The target is a carrier domain-containing protein from Ruminiclostridium, possibly a single domain of it.

Target sequence: MNEEIFQRLQKIFFTRFNIDFKSKSTMDYEKHLLGEDWGLKPRDLLVLFIDIESQFGISISEKEIERGNFSSINNLVRIISTETACKIGCGMR

Starting nanobody, numbered sequentially along the chain: QVQLVESGGGLVQPGGSLRLSCAASGITYDDYAMGWYRQAPGKQRELVARSLDDSSYYYADSVKGRFTISRDNDKSTVYLQMNSLKPEDTAVYYCNILSIEGRTLRLTTSWGQGTQVTVSS

In silico complex, binder last:
């Protein structure tokens, strides 16, 4: 959906984890980042979280963390899209 | 769960300095990030600075060059040295830890109670 967000995630994954999205399919974007298809370690999720907040200038909701939603590419795109819209105009219903 | 104790806030004149401290207890996984957020009245909470480890530090553009985060891993404590303070730095400053729950390997977060920083003449 949001091509800019997706492209920036591609850069983060390549830069931080040496993972190229060209080796992935659209089905992989729903898979858990700690799973075998992505192979991230728990520390990598910390790095990713911090990079996302810094590069997009957002604060990821505690509810997203508590619900376990920091988990897949598709979820990350949704979280970033939601938080970016909230930063610009929180209160839209 | 992880508990955070903040200190060091207060009232200071423009151009002054303050040092905030935040000590963590109850950490159950070796890797964690600690940092500082702030929230001014009527504004959203924003990241100020974060330390992932001894060599990985992150700063908001608005505080670069004026604020320095540091970390003492032996004490599980993070510090924020705030120099050249401006009225727009006035906010409640919250310590935050981003950690891993050791049993589930999921991200988890905890917040301190907040400490008021007021920059006013």

Every structure and binding effect described here is predicted by computation rather than measured.

## Variant 1: four swaps in CDR3

The starting binder receives p.Ser99Leu/p.Ile100Val/p.Leu105Arg/p.Thr109Ser. Its Ser99 grazes target Leu46, Ile100 rests on target Pro42 and Leu46, Leu105 shares that proline, and Thr109 meets target Glu62 and Ile65.

The variant ranks better and becomes the incumbent, the design on which further swaps are made. Arg105 lies against target Leu34 and hydrogen-bonds to its backbone, while Ser109 hydrogen-bonds to target Glu62. Val100 covers target Pro42 and Leu45, and Leu99 stays peripheral. The new polar bonds may explain the gain, though no swap is tested alone.

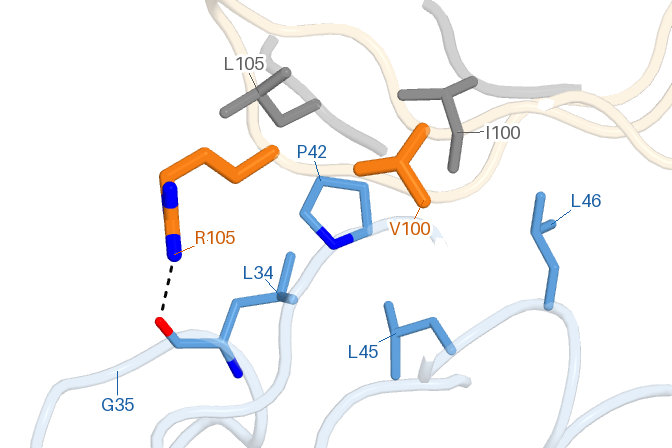
Swaps p.Ile100Val/p.Leu105Arg near target Leu34, Pro42 and Leu45, with old side chains gray, new ones orange and target residues blue. Throughout, dashed lines are the polar contacts of just the one model drawn; some don't hold up in repeat predictions, and the text doesn't count them.

## Variant 2: a pair of isoleucines

In p.Ala33Ile/p.Ser56Ile, two small binder residues grow. Ala33 only just reaches target Leu46 and Ile50, and Ser56 skims target Arg16, Val47 and Ile50.

The predicted effect is positive, and both swaps are kept. Ile33 settles against target Leu46, Phe49 and Ile50, and Ile56 against target Val47 and Ile50. Together they probably fill space over this hydrophobic helix face, shielding it from water.

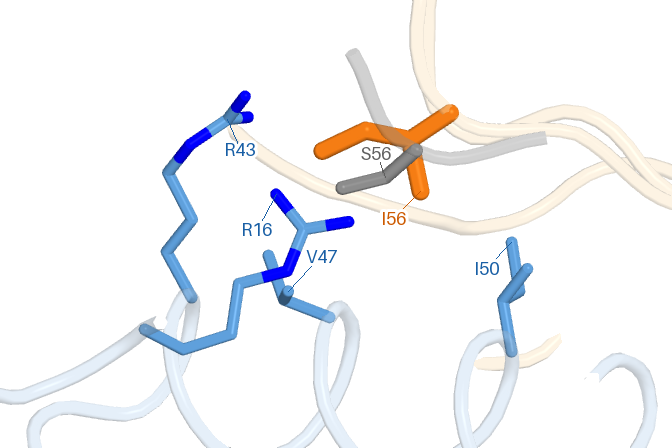
Swap p.Ser56Ile beside target Arg16, Val47 and Ile50.

## Variant 3: positions 106 and 108

Next comes p.Arg106His/p.Thr108Val. Binder Arg106 hydrogen-bonds to the backbone of target Glu66, whereas Thr108 has no lasting partner.

The ranking hardly moves, so the incumbent stays. His106 leans on target Gly68 and Val108 brushes target Ile65, perhaps making up for the lost bond.

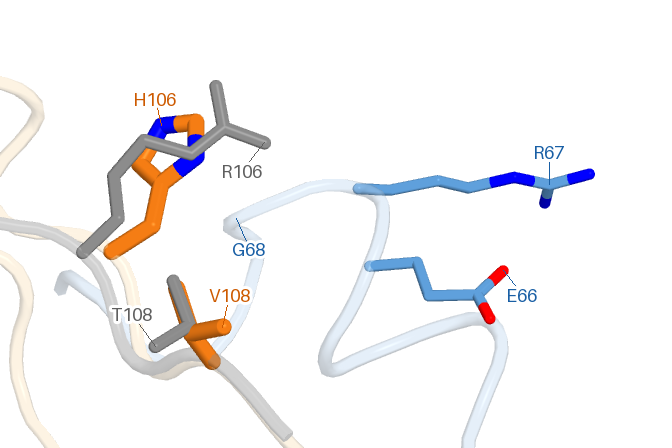
Swaps p.Arg106His/p.Thr108Val with target Glu66, Arg67 and Gly68.

## Variant 4: a swap in each loop

This variant carries p.Asp31Ala/p.Tyr57Ala/p.Leu98Pro. Binder Asp31 forms a salt bridge with target Arg43, Tyr57 grazes target Ile50, and Leu98 sits against target Phe49.

It ranks far worse and is dropped. Ala31 and Pro98 make only glancing contacts, Ala57 makes no stable one, and binder Ser109 loses its bond to target Glu62. Proline may distort the base of CDR3, but its effect cannot be separated from that of the alanines.

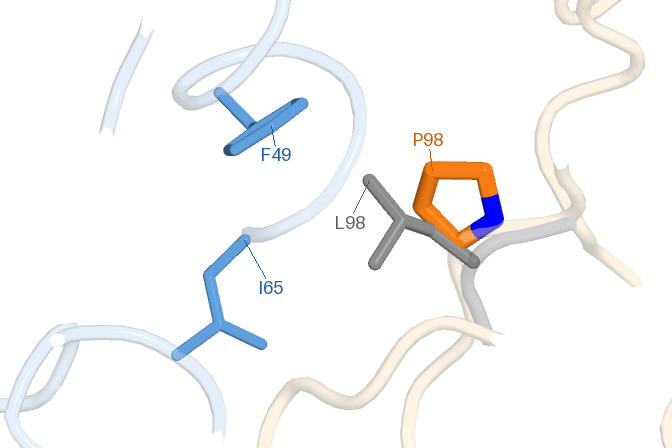
Swap p.Leu98Pro near target Phe49 and Ile65.

## Variant 5: positions 58, 102 and 108

The swaps are p.Tyr58Thr/p.Gly102Leu/p.Thr108Val. Binder Tyr58 lies against target Glu53 and Ser54, while Gly102 and Thr108 have no persistent contact.

The variant is predicted to bind more tightly and takes over as incumbent. Leu102 reaches target Pro42, and binder Leu98 picks up target Leu46. Thr58 and Val108 touch the target only lightly. Added nonpolar cover on the proline ring plausibly helps, although the three swaps share the result.

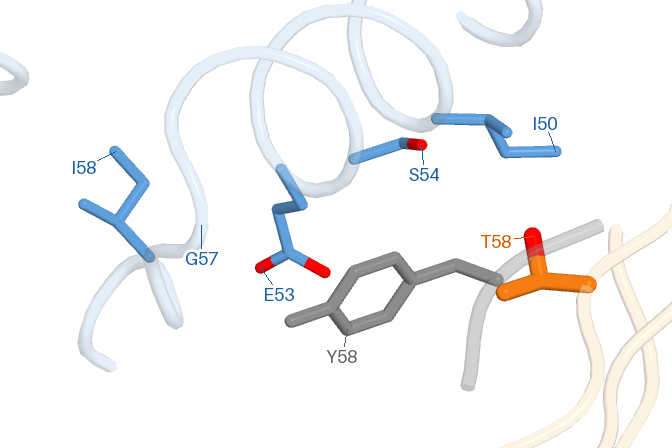
Swap p.Tyr58Thr beside target Ile50, Glu53 and Ser54.

## Variant 6: four polar positions

With p.Asp31Ser/p.Arg50Gly/p.Thr58Ile/p.Ser109Gly, all three loops change. Binder Asp31 and Arg50 form salt bridges with target Arg43 and Glu53, respectively. Thr58 skims target Ile50, and Ser109 hydrogen-bonds to target Glu62.

The predicted effect is negative, and the incumbent holds. Ser31 still touches target Arg43 and Ile58 gains target Ile50, Glu53 and Ser54, but neither glycine engages. Losing the bonds to both target glutamates probably outweighs the extra packing.

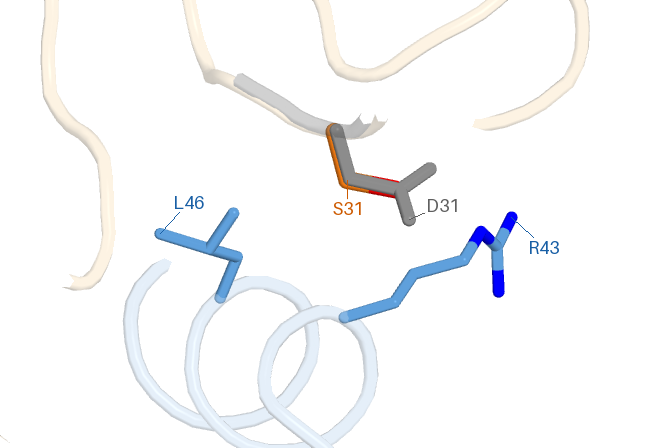
Swap p.Asp31Ser with target Arg43 and Leu46.

## Variant 7: Asp31 and the middle of CDR3

Here the binder takes p.Asp31Gly/p.Val100Pro/p.Leu102Ala/p.Arg105Met. Its Asp31 pairs with target Arg43, and Val100 covers target Pro42, Leu45 and Leu46. Leu102 also meets that proline, and Arg105 lies along target His32 and Leu34.

Weaker binding is predicted, so the swaps are discarded. Met105 preserves the arginine's contacts, including a backbone hydrogen bond to target His32. However, Gly31 gives up the salt bridge, Pro100 loses target Leu45, and Ala102 disengages. Thinner hydrophobic cover is one likely cause.

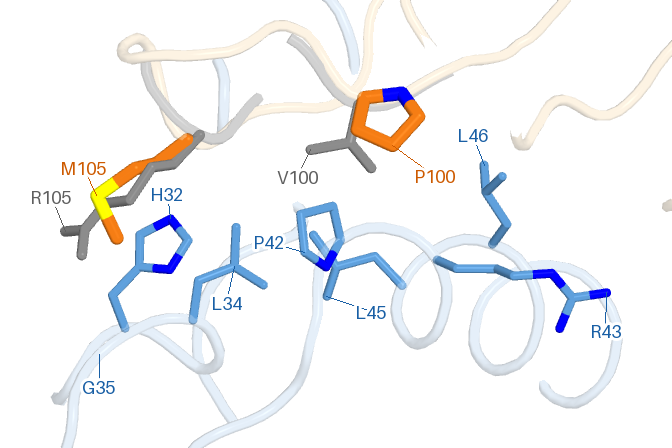
Swaps p.Val100Pro/p.Arg105Met among target His32, Leu34, Pro42 and Leu45.

## Variant 8: three shorter side chains

Before p.Asp31Ser/p.Leu102Val/p.Arg106Asn, binder Asp31 bridges to target Arg43, Leu102 rests on target Pro42, and Arg106 bonds to the backbone of target Glu66.

The variant ranks about level and is not adopted. All three interactions disappear, although Ser31 stays against target Arg43 and Asn106 against target Gly68. Binder Ser55 now hydrogen-bonds to target Arg43, and Leu52 adds target Val47 and Ile50. These gains may compensate, and none of the lost interactions appears indispensable.

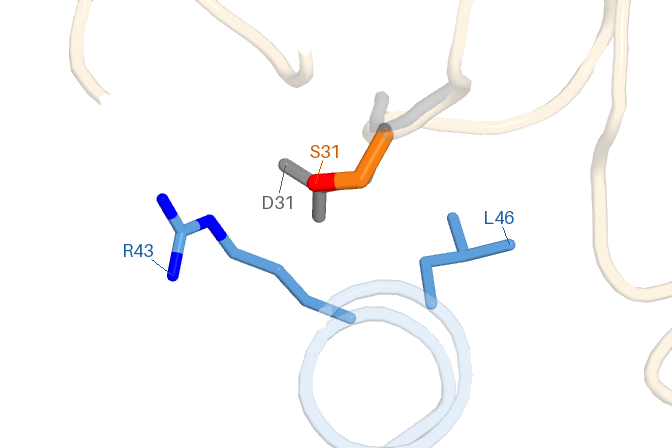
Swap p.Asp31Ser beside target Arg43 and Leu46.

## Variant 9: two aliphatic positions in CDR2

The pair p.Leu52Ile/p.Ile56Thr alters binder Leu52, which nestles against target Arg43 and Leu46, and Ile56, which contacts target Ile50.

The predicted effect is strongly negative, leaving the incumbent in place. Ile52 trades the leucine's packing for a backbone hydrogen bond to target Arg43, and Thr56 loses contact. The binder's Arg50 salt bridge and Ser109 hydrogen bond also vanish. Branching nearer the backbone at 52, added polarity at 56, or both may unseat the binder.

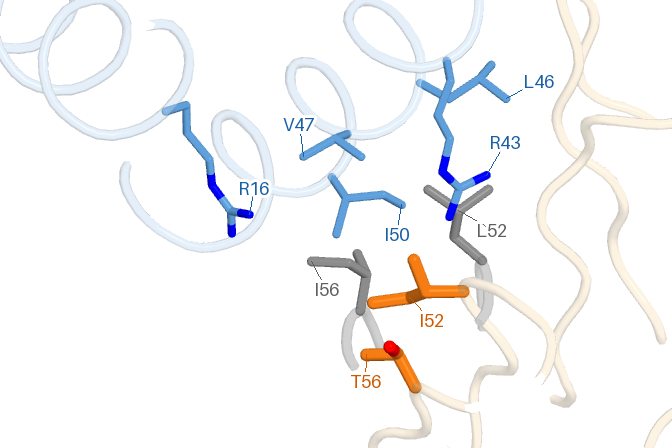
Swaps p.Leu52Ile/p.Ile56Thr facing target Arg43, Leu46, Val47 and Ile50.

## Variant 10: four aromatics

Rings arrive with p.Arg50Trp/p.Leu52Tyr/p.Asp53Trp/p.Leu107Phe. Binder Arg50 and Asp53 pair with target Glu53 and Arg43, respectively. Leu52 touches target Arg43 and Leu46, and Leu107 sits against target Phe49 and Phe70.

This variant ranks far worse and is set aside. No reliable binding arrangement emerges, so its contacts cannot be read. So much bulk, along with the removal of both charges, may be more than the interface accommodates.

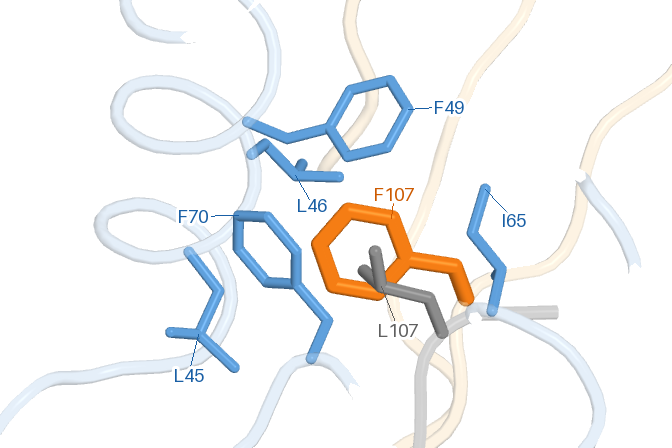
Swap p.Leu107Phe with target Leu45, Phe49 and Phe70.

## Variant 11: two tyrosines

In p.Asp53Tyr/p.Val108Tyr, the outgoing binder residues are Asp53, salt-bridged to target Arg43, and Val108, in faint contact with target Ile65.

Predicted binding is essentially unchanged, and the incumbent remains. Tyr53 lies against target Arg43 and hydrogen-bonds to it, while Tyr108 finds no regular partner. Binder Asp31 also loses its salt bridge, which suggests that this target arginine can be served by a neutral partner.

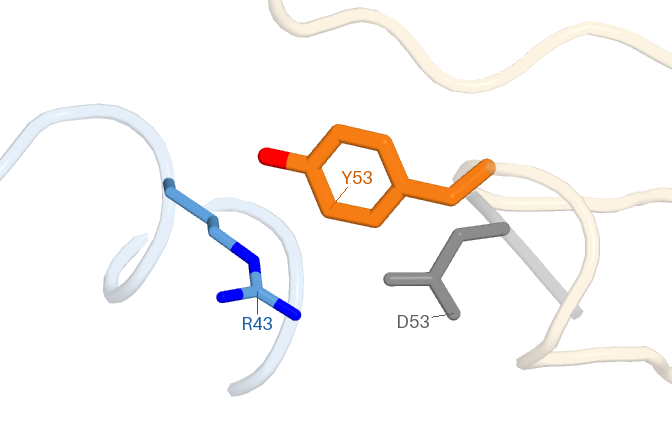
Swap p.Asp53Tyr next to target Arg43.

## Variant 12: positions 32, 50, 56 and 105

The set is p.Tyr32Gly/p.Arg50Met/p.Ile56Leu/p.Arg105Tyr. Binder Tyr32 grazes target Leu46, Arg50 pairs with target Glu53, Ile56 meets target Ile50, and Arg105 runs along target His32 and Leu34.

It ranks worse and is not kept. Gly32 and Tyr105 retain their predecessors' contacts, and Leu56 adds target Val47. Met50 touches target Ile50 and Glu53 but cannot balance the glutamate's charge, making the missing salt bridge a plausible cause.

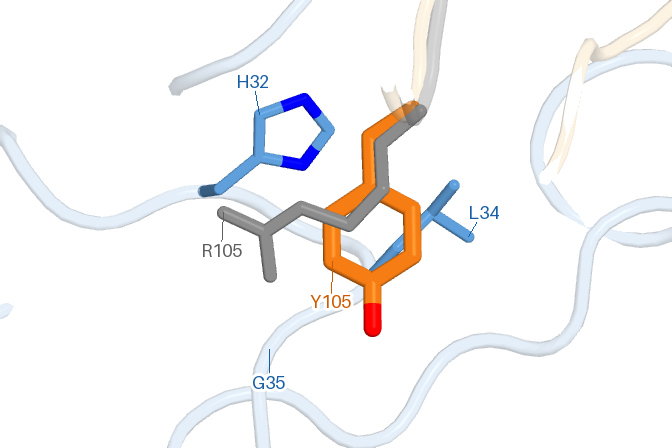
Swap p.Arg105Tyr alongside target His32, Leu34 and Gly35.

## Variant 13: CDR1 and position 102

Three neighbors and a CDR3 residue change in p.Asp31Asn/p.Tyr32Phe/p.Ile33Arg/p.Leu102Ile. Binder Asp31 bridges to target Arg43, Tyr32 skims target Leu46, Ile33 covers target Leu46 and Ile50, and Leu102 meets target Pro42.

The variant is predicted to bind more weakly, so the incumbent stands. Phe32 and Ile102 keep similar contacts, while Asn31 loses the charge pair. Arg33 gains a salt bridge to target Glu53 but leaves target Leu46. Placing a charge over the hydrophobic face may cost more than the new bridge returns.

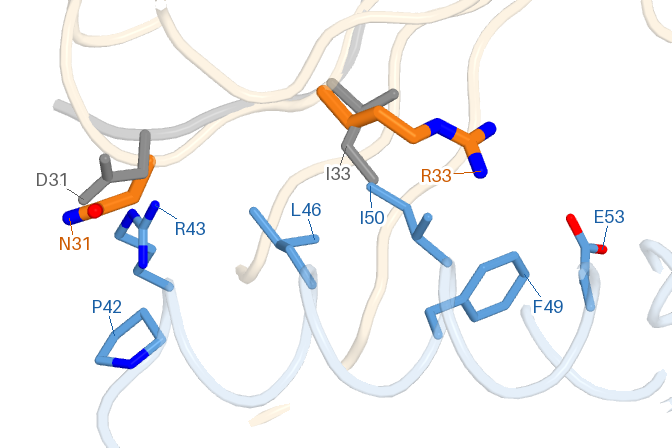
Swaps p.Ile33Arg/p.Asp31Asn near target Arg43, Leu46, Ile50 and Glu53.

## Variant 14: positions 52 and 58

The swaps p.Leu52Phe/p.Thr58Ser replace binder Leu52, which lies on target Arg43 and Leu46, and Thr58, which just reaches target Ile50.

The predicted effect is neutral, and neither is carried forward. Phe52 keeps the leucine's partners and adds target Val47, while Ser58 falls out of contact. Binder Asp53 loses its salt bridge, possibly cancelling any benefit from the ring.

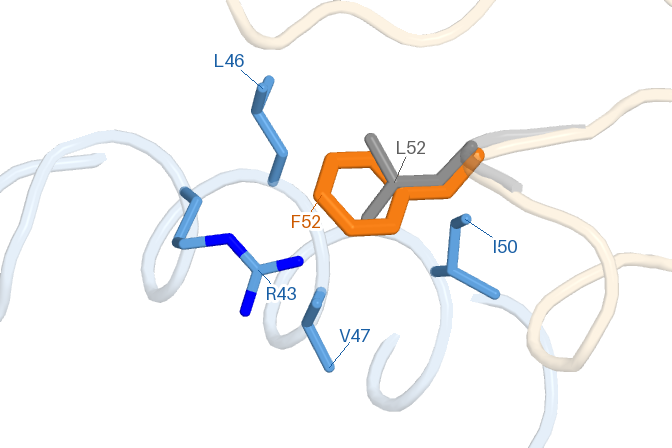
Swap p.Leu52Phe against target Arg43, Leu46 and Val47.

## Variant 15: two charged positions in CDR3

For p.Glu101Asp/p.Arg106His, binder Glu101 starts without a stable partner, while Arg106 contacts target Gly68 and bonds to the backbone of target Glu66.

The variant roughly ties with the incumbent, which is retained. Asp101 remains unengaged, and His106 keeps only the glycine contact. Again, the backbone bond seems to contribute little.

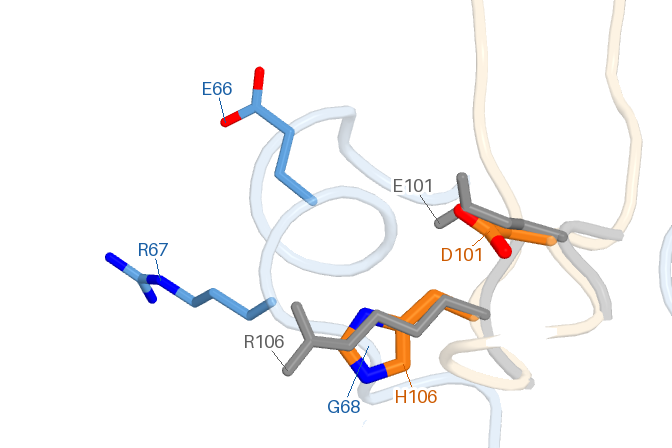
Swaps p.Arg106His/p.Glu101Asp with target Glu66, Arg67 and Gly68.

## Variant 16: adjacent pairs in CDR1 and CDR3

The binder now receives p.Asp31Leu/p.Tyr32Gly/p.Arg106Ser/p.Leu107Gln. Its Asp31 pairs with target Arg43, Tyr32 brushes target Leu46, Arg106 engages target Glu66 and Gly68, and Leu107 tucks against target Phe49 and Phe70.

Much weaker binding is predicted, and the variant is rejected. Its placement is too uncertain for contacts to explain why. Polar glutamine facing the target's phenylalanines is a reasonable suspect, though the other swaps may contribute.

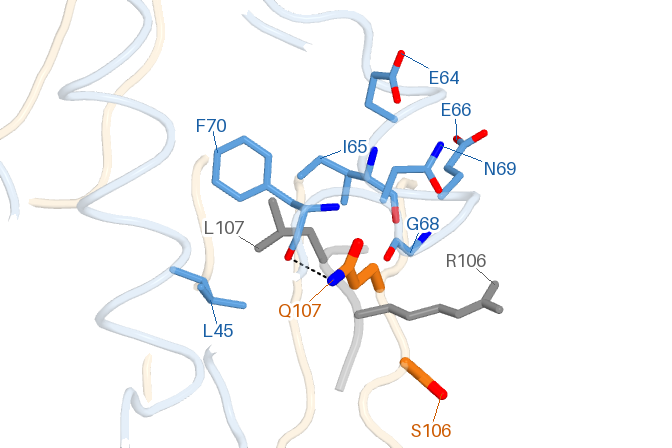
Swaps p.Leu107Gln/p.Arg106Ser near target Leu45, Glu66, Gly68 and Phe70.

## Variant 17: positions 50, 52, 100 and 106

This variant combines p.Arg50Ser/p.Leu52Val/p.Val100Ser/p.Arg106Tyr. Binder Arg50 bridges to target Glu53, and Leu52 meets target Arg43 and Leu46. Val100 covers target Pro42, Leu45 and Leu46, and Arg106 engages target Glu66 and Gly68.

It ranks far worse, and the incumbent is unchanged. Ser50 loses the bridge, Val52 shifts to target Val47 and Ile50, Ser100 lets go of target Leu45, and Tyr106 rests on target Arg67 and Gly68. The lost charge pair and poorer hydrophobic fit probably act together.

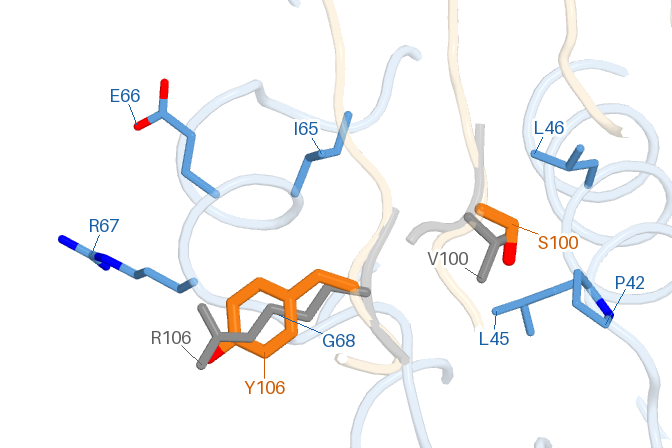
Swaps p.Val100Ser/p.Arg106Tyr with target Pro42, Leu45, Leu46, Arg67 and Gly68.

## The resulting design

The best design overall is variant 5, which accumulates p.Ala33Ile/p.Ser56Ile/p.Tyr58Thr/p.Ser99Leu/p.Ile100Val/p.Gly102Leu/p.Leu105Arg/p.Thr108Val/p.Thr109Ser from variants 1, 2 and 5. It ranks far better than the starting nanobody, and its interface is modelled with confidence.

Final sequence: QVQLVESGGGLVQPGGSLRLSCAASGITYDDYIMGWYRQAPGKQRELVARSLDDSIYTYADSVKGRFTISRDNDKSTVYLQMNSLKPEDTAVYYCNILLVELRTRRLVSSWGQGTQVTVSS

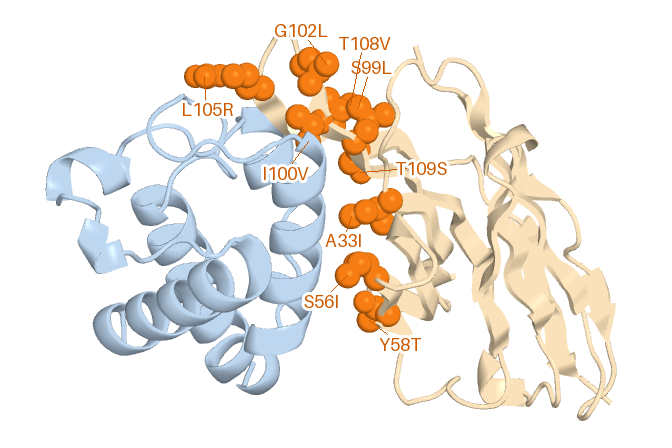
The whole final complex, with the target pale blue, the binder pale orange and side chains that differ from the start as orange spheres.

## What this target wants

The predictions favor hydrophobic cover across target Pro42, Leu45, Leu46, Phe49, Ile50 and Phe70. Binder Ile33, Leu52, Ile56, Leu98, Val100 and Leu107 supply it with medium-sized aliphatic side chains, and Leu102 is an optional extension. Phenylalanine also appears tolerated at binder position 52.

Among polar contacts, they most consistently favor binder Arg50 opposite target Glu53 and a small hydrogen-bond donor, Ser109, opposite target Glu62. Every variant losing either bond ranks worse. Binder Asp31 and Asp53 suit target Arg43, though neutral hydrogen-bonding partners can stand in. Binder position 105 keeps its contacts with several long side chains, and 101, 106 and 108 appear permissive.

Because swaps always come in groups, the cautions are inferences. In the binder, the predictions argue against removing Arg50, putting charged or polar side chains at 33, 56, 100 or 107, using isoleucine or valine at 52, introducing proline at 98 or 100, and crowding the interface with several aromatics at once.